The nanobody covered a patch of the primosome assembly protein PriA from Enterobacteriaceae where strands, loops and a short helix meet, and where aromatic and aliphatic side chains lie among charged ones. All structures and binding effects described here were computed, and none was measured.

PriA target: MPVAHVALPVPLPRTFDYLLPEGMTVKAGCRVRVPFGKQQERIGVVVSVSDVSELPLNELKAVVEVLDVEPVFTHSVWRLLLWAADYYHHPIGDVLFHALPIFTAPGAACGERADVVLVCH

Starting nanobody: EVKLVESGGGLVQPGGSLRLSCAASGSRSSLLIMGWYRQTPGKQRDLVADIDSNGETDYGDSVKGRFTISRDNTKNTVYLQMNSLKPEDTAVYYCYGNYPNTFDYWGQGTQVTVSS

The two are predicted to dock like this:
Amino acid sequence: MPVAHVALPVPLPRTFDYLLPEGMTVKAGCRVRVPFGKQQERIGVVVSVSDVSELPLNELKAVVEVLDVEPVFTHSVWRLLLWAADYYHHPIGDVLFHALPIFTAPGAACGERADVVLVCH
Amino acid sequence: EVKLVESGGGLVQPGGSLRLSCAASGSRSSLLIMGWYRQTPGKQRDLVADIDSNGETDYGDSVKGRFTISRDNTKNTVYLQMNSLKPEDTAVYYCYGNYPNTFDYWGQGTQVTVSS
Repeated sequence: MPVAHVALPVPLPRTFDYLLPEGMTVKAGCRVRVPFGKQQERIGVVVSVSDVSELPLNELKAVVEVLDVEPVFTHSVWRLLLWAADYYHHPIGDVLFHALPIFTAPGAACGERADVVLVCH
Repeated sequence: EVKLVESGGGLVQPGGSLRLSCAASGSRSSLLIMGWYRQTPGKQRDLVADIDSNGETDYGDSVKGRFTISRDNTKNTVYLQMNSLKPEDTAVYYCYGNYPNTFDYWGQGTQVTVSS
């Protein structure tokens, strides 16, 4: 079962692993809705997909919903953001989510920025 | 695989104190949200307290001001200091933990009995 490595708007320098249910596919750079903690959901950005996790797969929650058909950043912006997160040793979710209002492709949901802010409460 | 090991329960008189401990083992256990629920027979488990990896705490209303949760990240252990214990605090206390992206992990429970 595939594992999505998801960047979330939290102050941690890592991704969070979620299972991709049967029939669900997603590209790196796409937004997803994921469970986070007990009764909360968050919007994340998929950084990569693989078949492995540092945690046993049976302990992982699953992606709830794929929000984008195509990545929300251009390829060049994506590479710059990943490079910047690494170079400055800054949490990857923080880098990506601060960039969303500035660099998202046309039609990316502005409401998702508002939703992310409300969930981060 | 995460395992939770509880200790510190027992019998105490009203007004007394106990300290519960819960040690987490496994890689990345310092990133867990950890805490305690308690349960009396025939009732639902109620939140007592939890603490996240940043030290942010939450308490059930009935224990605020009497109980204190703390965390030693170097030992991946949380402590519940229970002061001014009352008979209504009598319950099985369960340690729990999770990563935000995982299902909950639970300890086996430890009995706390408050009676004269």

Residues are numbered sequentially along each chain, without an antibody numbering scheme. At the start, the binder's CDR3 lay against target F16, Y18, F36 and L55, with backbone hydrogen bonds to target G37, E59 and K61. In CDR1, binder R28 formed a salt bridge with target E54.

## Candidate 1: positions 29 and 54

The first substitutions were S to F at position 29 in CDR1 and N to G at position 54 in CDR2, where neither original residue touched PriA consistently. The pair was predicted to be beneficial and became the running best. Binder F29 now rested on target R14, while binder G54 made no lasting contact. An aromatic ring suits the flat guanidinium and long stem of arginine, although this comparison could not apportion the credit.

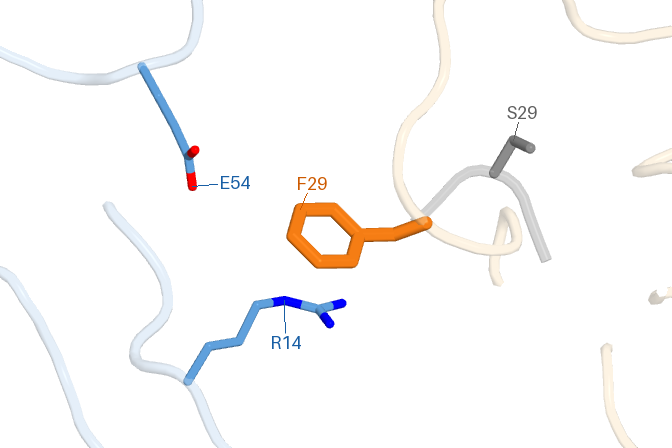
S to F at position 29 near target R14 and E54, with the old binder overlaid on the new pose, the old side chain gray, the new one orange and target residues blue. Dashes in these pictures mark polar contacts in a single prediction; some don't hold up in repeat predictions, and the text doesn't count them.

## Candidate 2: position 29

F to A at position 29 removed the ring lying against target R14. This came out behind in the prediction, so phenylalanine stayed. Alanine lost touch with PriA, and binder R28 sat near the similarly charged R14; a new salt bridge from binder D50 to target K38 did not compensate. The ring's packing therefore seemed to matter.

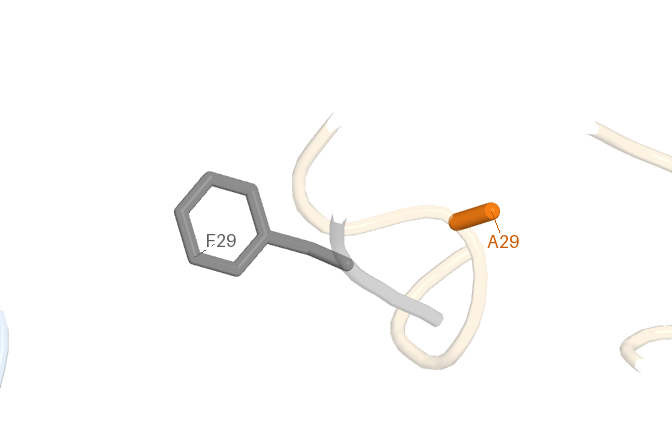
F to A at position 29, with the old binder overlaid on the new pose and no target residue near enough to draw.

## Candidate 3: position 102

In CDR3, T to H at position 102 replaced a small side chain nestled against target E59. It was predicted to be strongly deleterious and was dropped. No reliable binding arrangement emerged. Possibly the imidazole was too large for a position flanked by residues whose backbones bonded to PriA.

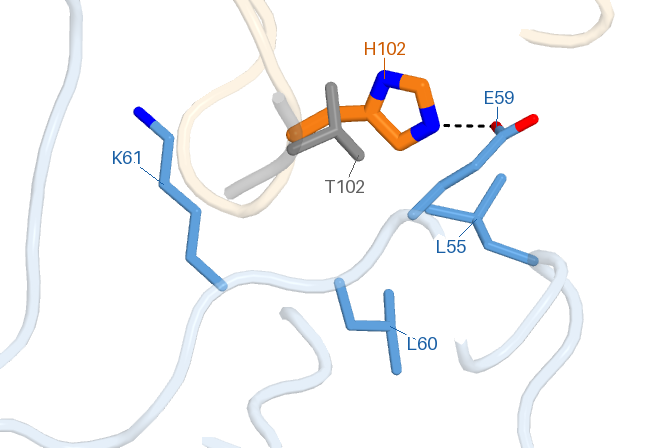
T to H at position 102, with target L55, E59, L60 and K61.

## Candidate 4: position 96

Y to L at position 96 exchanged a tyrosine that both leaned on and hydrogen-bonded to target K38. The substitution was predicted to be neutral, and the running best stood. Leucine only grazed K38, binder F29 left target R14, and binder R28 lay near that arginine. The tyrosine's bond was apparently dispensable, though the contacts did not explain why these changes together cost so little.

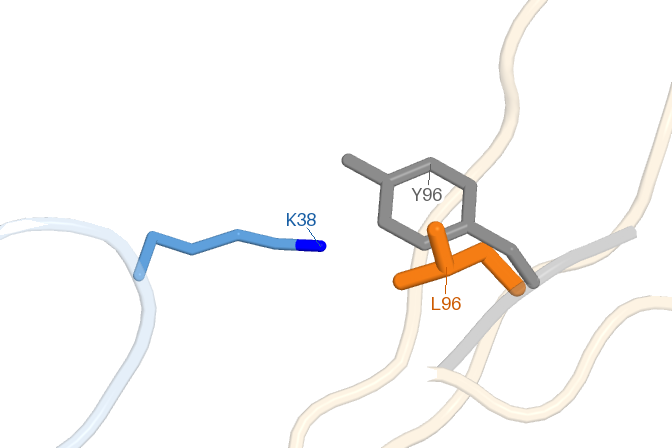
Y to L at position 96, with target K38.

## Candidate 5: positions 96 and 100

Y to F at position 96 removed the hydroxyl bonded to target K38. Alongside it, P to T at position 100 replaced a proline that sat on target F16 and F36 and shared a backbone hydrogen bond with target G37. The pair came out far behind in the prediction and was discarded, with no dependable pose. Since leucine had been tolerated at 96, suspicion fell on threonine, whose branched, polar side chain may have fitted poorly against the aromatic rings. It was not tested alone.

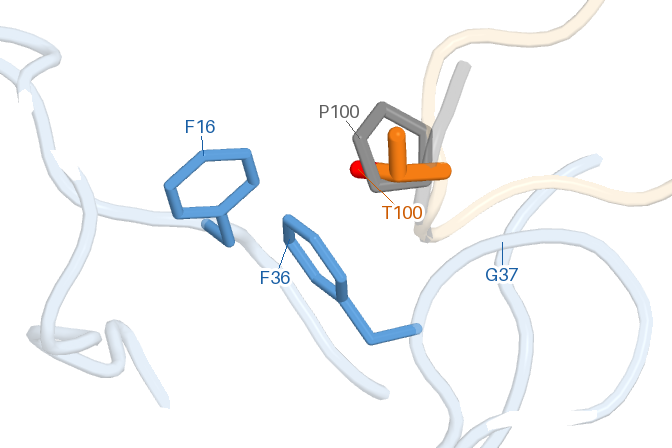
P to T at position 100, with target F16, F36 and G37.

## Candidate 6: positions 102 and 103

T to I at position 102 was combined with F to I at position 103. The threonine had touched target E59, while the phenylalanine spread across target E59, L60 and K61 and bonded to E59 backbone to backbone. The prediction was of severe damage, and neither was kept. The binder could not be placed with confidence. Extra bulk at 102 or loss of the broad ring at 103 could have been responsible.

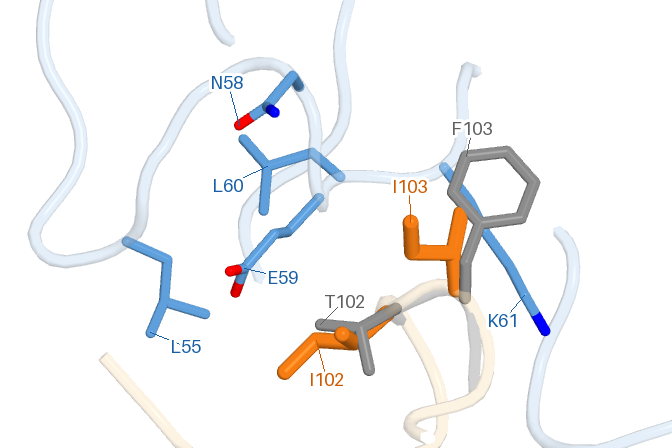
T to I at position 102 and F to I at position 103, with target L55 and N58 through K61.

## Candidate 7: positions 98 and 103

N to F at position 98 enlarged a residue that only brushed target K38, and F to K at position 103 removed the ring covering target E59 to K61. This candidate was predicted to be highly deleterious and was set aside. Its pose remained uncertain. Lysine might have disliked target L60 and K61, or the new ring might have crowded the loop; the effects could not be separated.

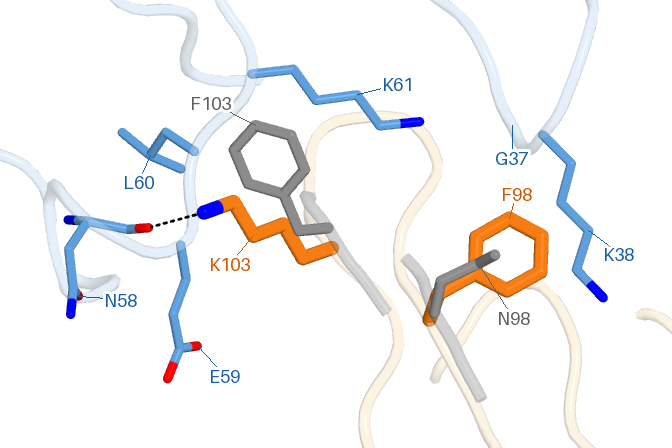
N to F at position 98 and F to K at position 103, with target G37, K38 and N58 through K61.

## Candidate 8: positions 58 and 99

D to R at position 58 altered a CDR2 residue with no persistent contact, while Y to L at position 99 replaced a ring resting on target L55. Together they were predicted to be advantageous and gave the new running best. Binder L99 scarcely reached L55, and binder R58 lay near the positive target K38, neither an obvious gain. Elsewhere, binder L32 met target F36, and binder D104 formed a salt bridge with K38 as binder Y96 lost its bond there. The benefit may have come from this resettling, with neither substitution individually credited.

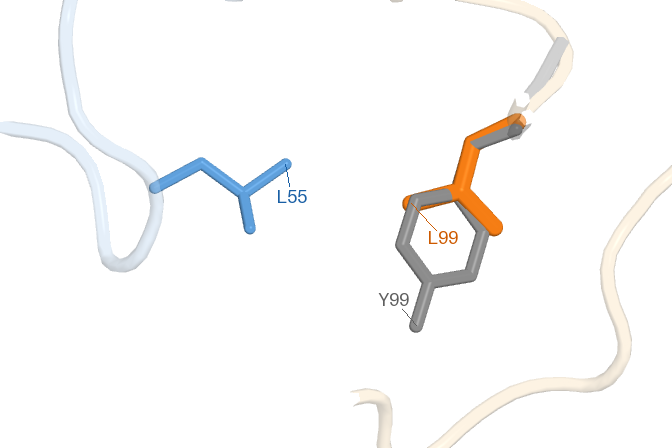
Y to L at position 99, with target L55.

## Candidate 9: positions 100 and 103

P to G at position 100 removed the ring against target F16 and F36, and F to P at position 103 replaced the residue lying along target E59 to K61. The combination came out behind in the prediction and was not retained. Glycine preserved the backbone bond to target G37, but proline lost the one to E59 and most of the packing there, and binder T102 also left E59. Binder F29 and L99 gained contact with target E54 and L55, respectively. Proline, lacking an amide hydrogen, plausibly disrupted the backbone pairing.

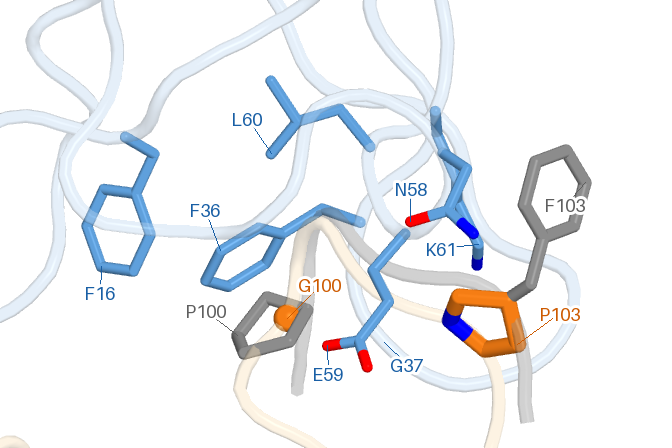
P to G at position 100 and F to P at position 103, with target F16, F36, G37 and N58 through K61.

## Candidate 10: position 104

D to E at position 104 lengthened the acid paired with target K38. It was predicted to be tolerated without gain, so aspartate remained. Glutamate made only glancing contact with the lysine, suggesting that this salt bridge contributed little.

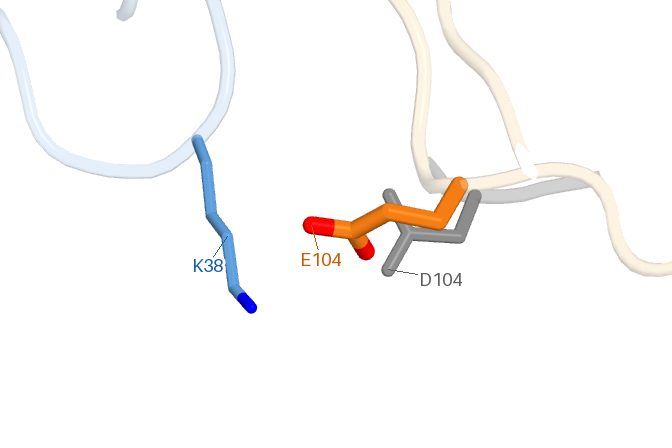
D to E at position 104, with target K38.

## Candidate 11: position 100

P to G at position 100 was now made alone, again removing the proline that lay on target F16 and F36. It came out ahead in the prediction and became the running best. The backbone bond to target G37 survived, binder I33 settled against G37, and binder L99 packed against target L55. Glycine's small size and flexibility probably let its neighbors seat better. This also implicated the proline at 103 in candidate 9's setback.

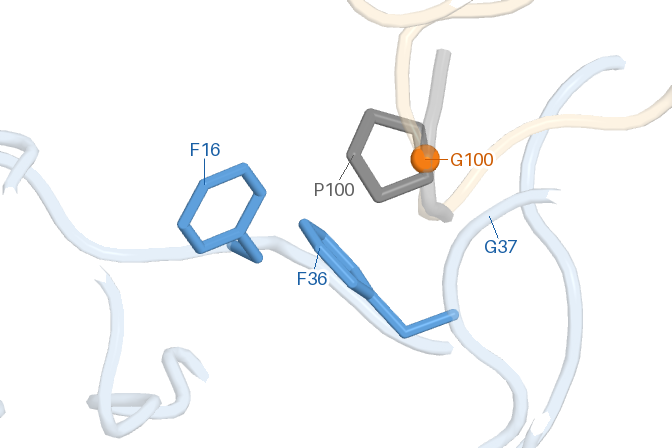
P to G at position 100, with target F16, F36 and G37.

## Candidate 12: position 102

T to Y at position 102 put a large aromatic where threonine met target E59. Predicted to be very damaging, it was rejected. As with histidine, no trustworthy pose was found, which strengthened the inference that this position had little room.

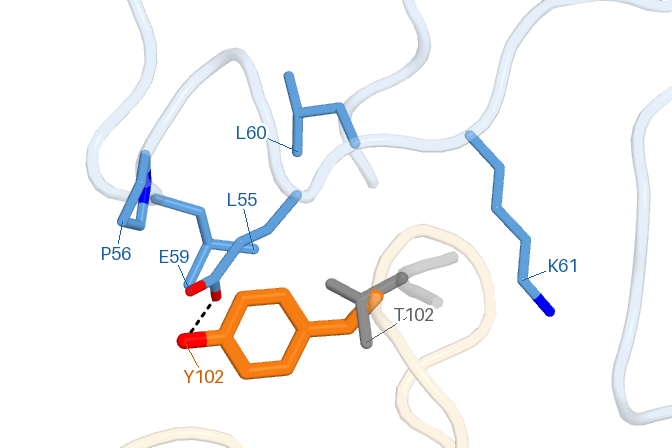
T to Y at position 102, with target L55, P56, E59, L60 and K61.

## Candidate 13: position 32

L to V at position 32 shortened the CDR1 side chain touching target F36. This was predicted to be beneficial and was carried forward as the running best. Valine kept the F36 contact, while binder F29 gained packing against target E54 and binder N98 hydrogen-bonded to the backbone of target G37. A smaller hydrophobe may have allowed both loops to approach more closely.

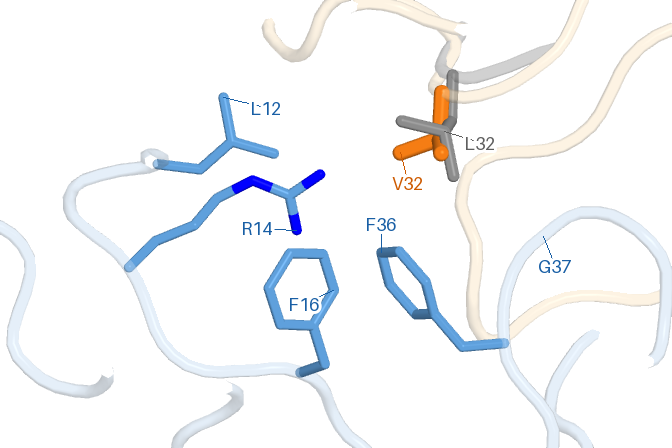
L to V at position 32, with target L12, R14, F16, F36 and G37.

## Candidate 14: positions 50 and 52

D to E at position 50 and D to E at position 52 extended neighboring CDR2 acids; the former had a salt bridge to target K38, which the latter hardly reached. The pair was predicted to be deleterious, and both aspartates stayed. Binder E50 lost the bridge, binder N98 lost its bond to target G37, and binder R58 moved off K38. Binder E52 bonded to target Q40, and binder Y37 and D104 engaged K38, evidently without making up the difference. The longer acids probably disturbed the fit around the lysine, though either could have been responsible.

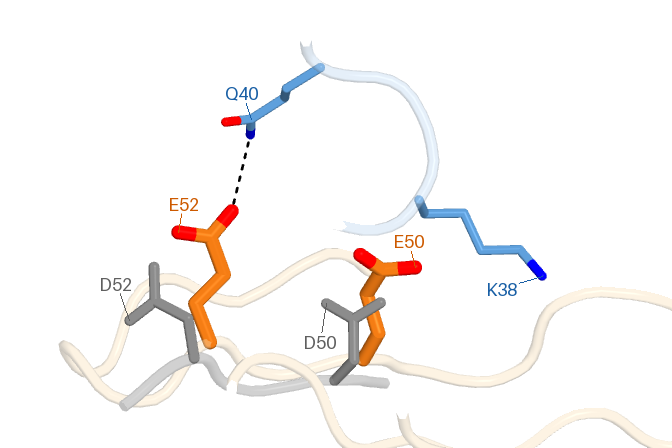
D to E at positions 50 and 52, with target K38 and Q40.

## Candidate 15: position 58

R to K at position 58 replaced an arginine that lay against target K38 despite their shared charge. The prediction was neutral, and arginine was retained. Lysine kept a positive charge nearby without the packing, so that packing was presumably worth little.

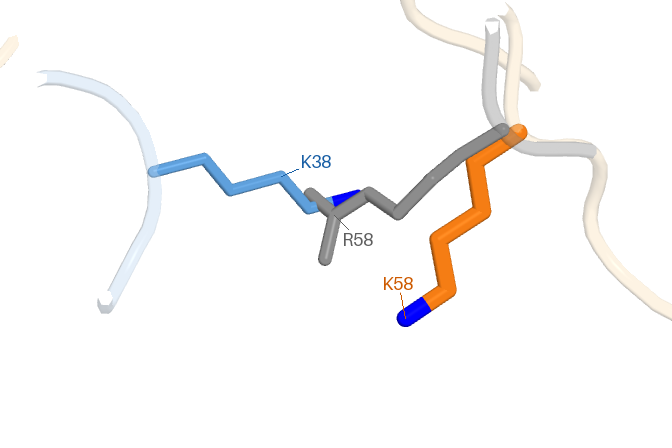
R to K at position 58, with target K38.

## Candidate 16: position 30

S to Q at position 30 lengthened a residue at the fringe of target R14. It came out level in the prediction and was not adopted. Glutamine likewise only skimmed R14. Binder L99 gained a backbone hydrogen bond to R14 while binder R58 lost its packing on target K38, changes that may have offset each other.

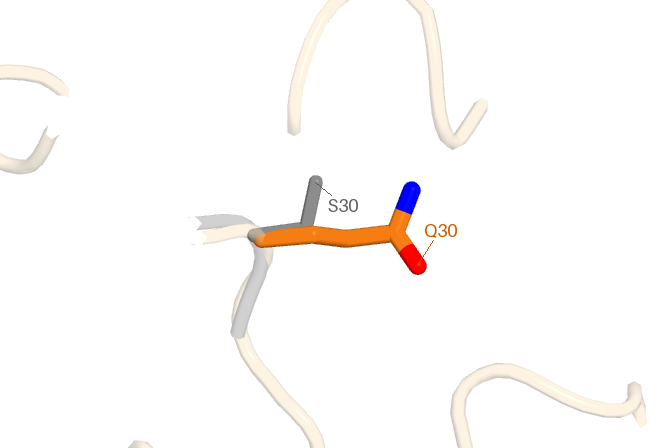
S to Q at position 30, with no target residue near enough to draw.

## The final design and what PriA wants

The overall best was candidate 13, which came out far ahead of the start in the prediction, with a confidently modelled interface. It carried F29, V32, G54, R58, L99 and G100.

Final nanobody: EVKLVESGGGLVQPGGSLRLSCAASGSRFSLVIMGWYRQTPGKQRDLVADIDSGGETRYGDSVKGRFTISRDNTKNTVYLQMNSLKPEDTAVYYCYGNLGNTFDYWGQGTQVTVSS

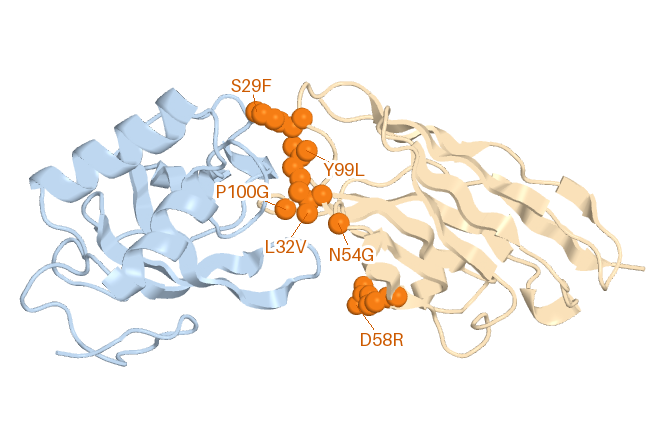
The final complex, with PriA pale blue, the nanobody pale orange and side chains differing from the start as orange spheres.

The predictions favored a closely seated CDR3 held by backbone hydrogen bonds, from binder G100 to target G37, binder N101 to target K61 and binder F103 to target E59. Binder N101 also contacted target F16, D17 and Y18, and binder Y105 bonded to E59, but neither was varied. Glycine was preferred at 100, small threonine at 102 and aromatic phenylalanine at 103, although 103 was never changed alone.

Around this core, they favored an aromatic at binder position 29 against target R14 and E54, and a compact hydrophobe at 32 against target F36. Near target K38, the short acids at binder 50 and 52 were best left together, whereas the substitutions made singly at 58, 96 and 104 mattered little. The things to avoid, by prediction, were large rings at 102, proline at 103, trimming 29 to alanine and, less certainly, threonine at 100.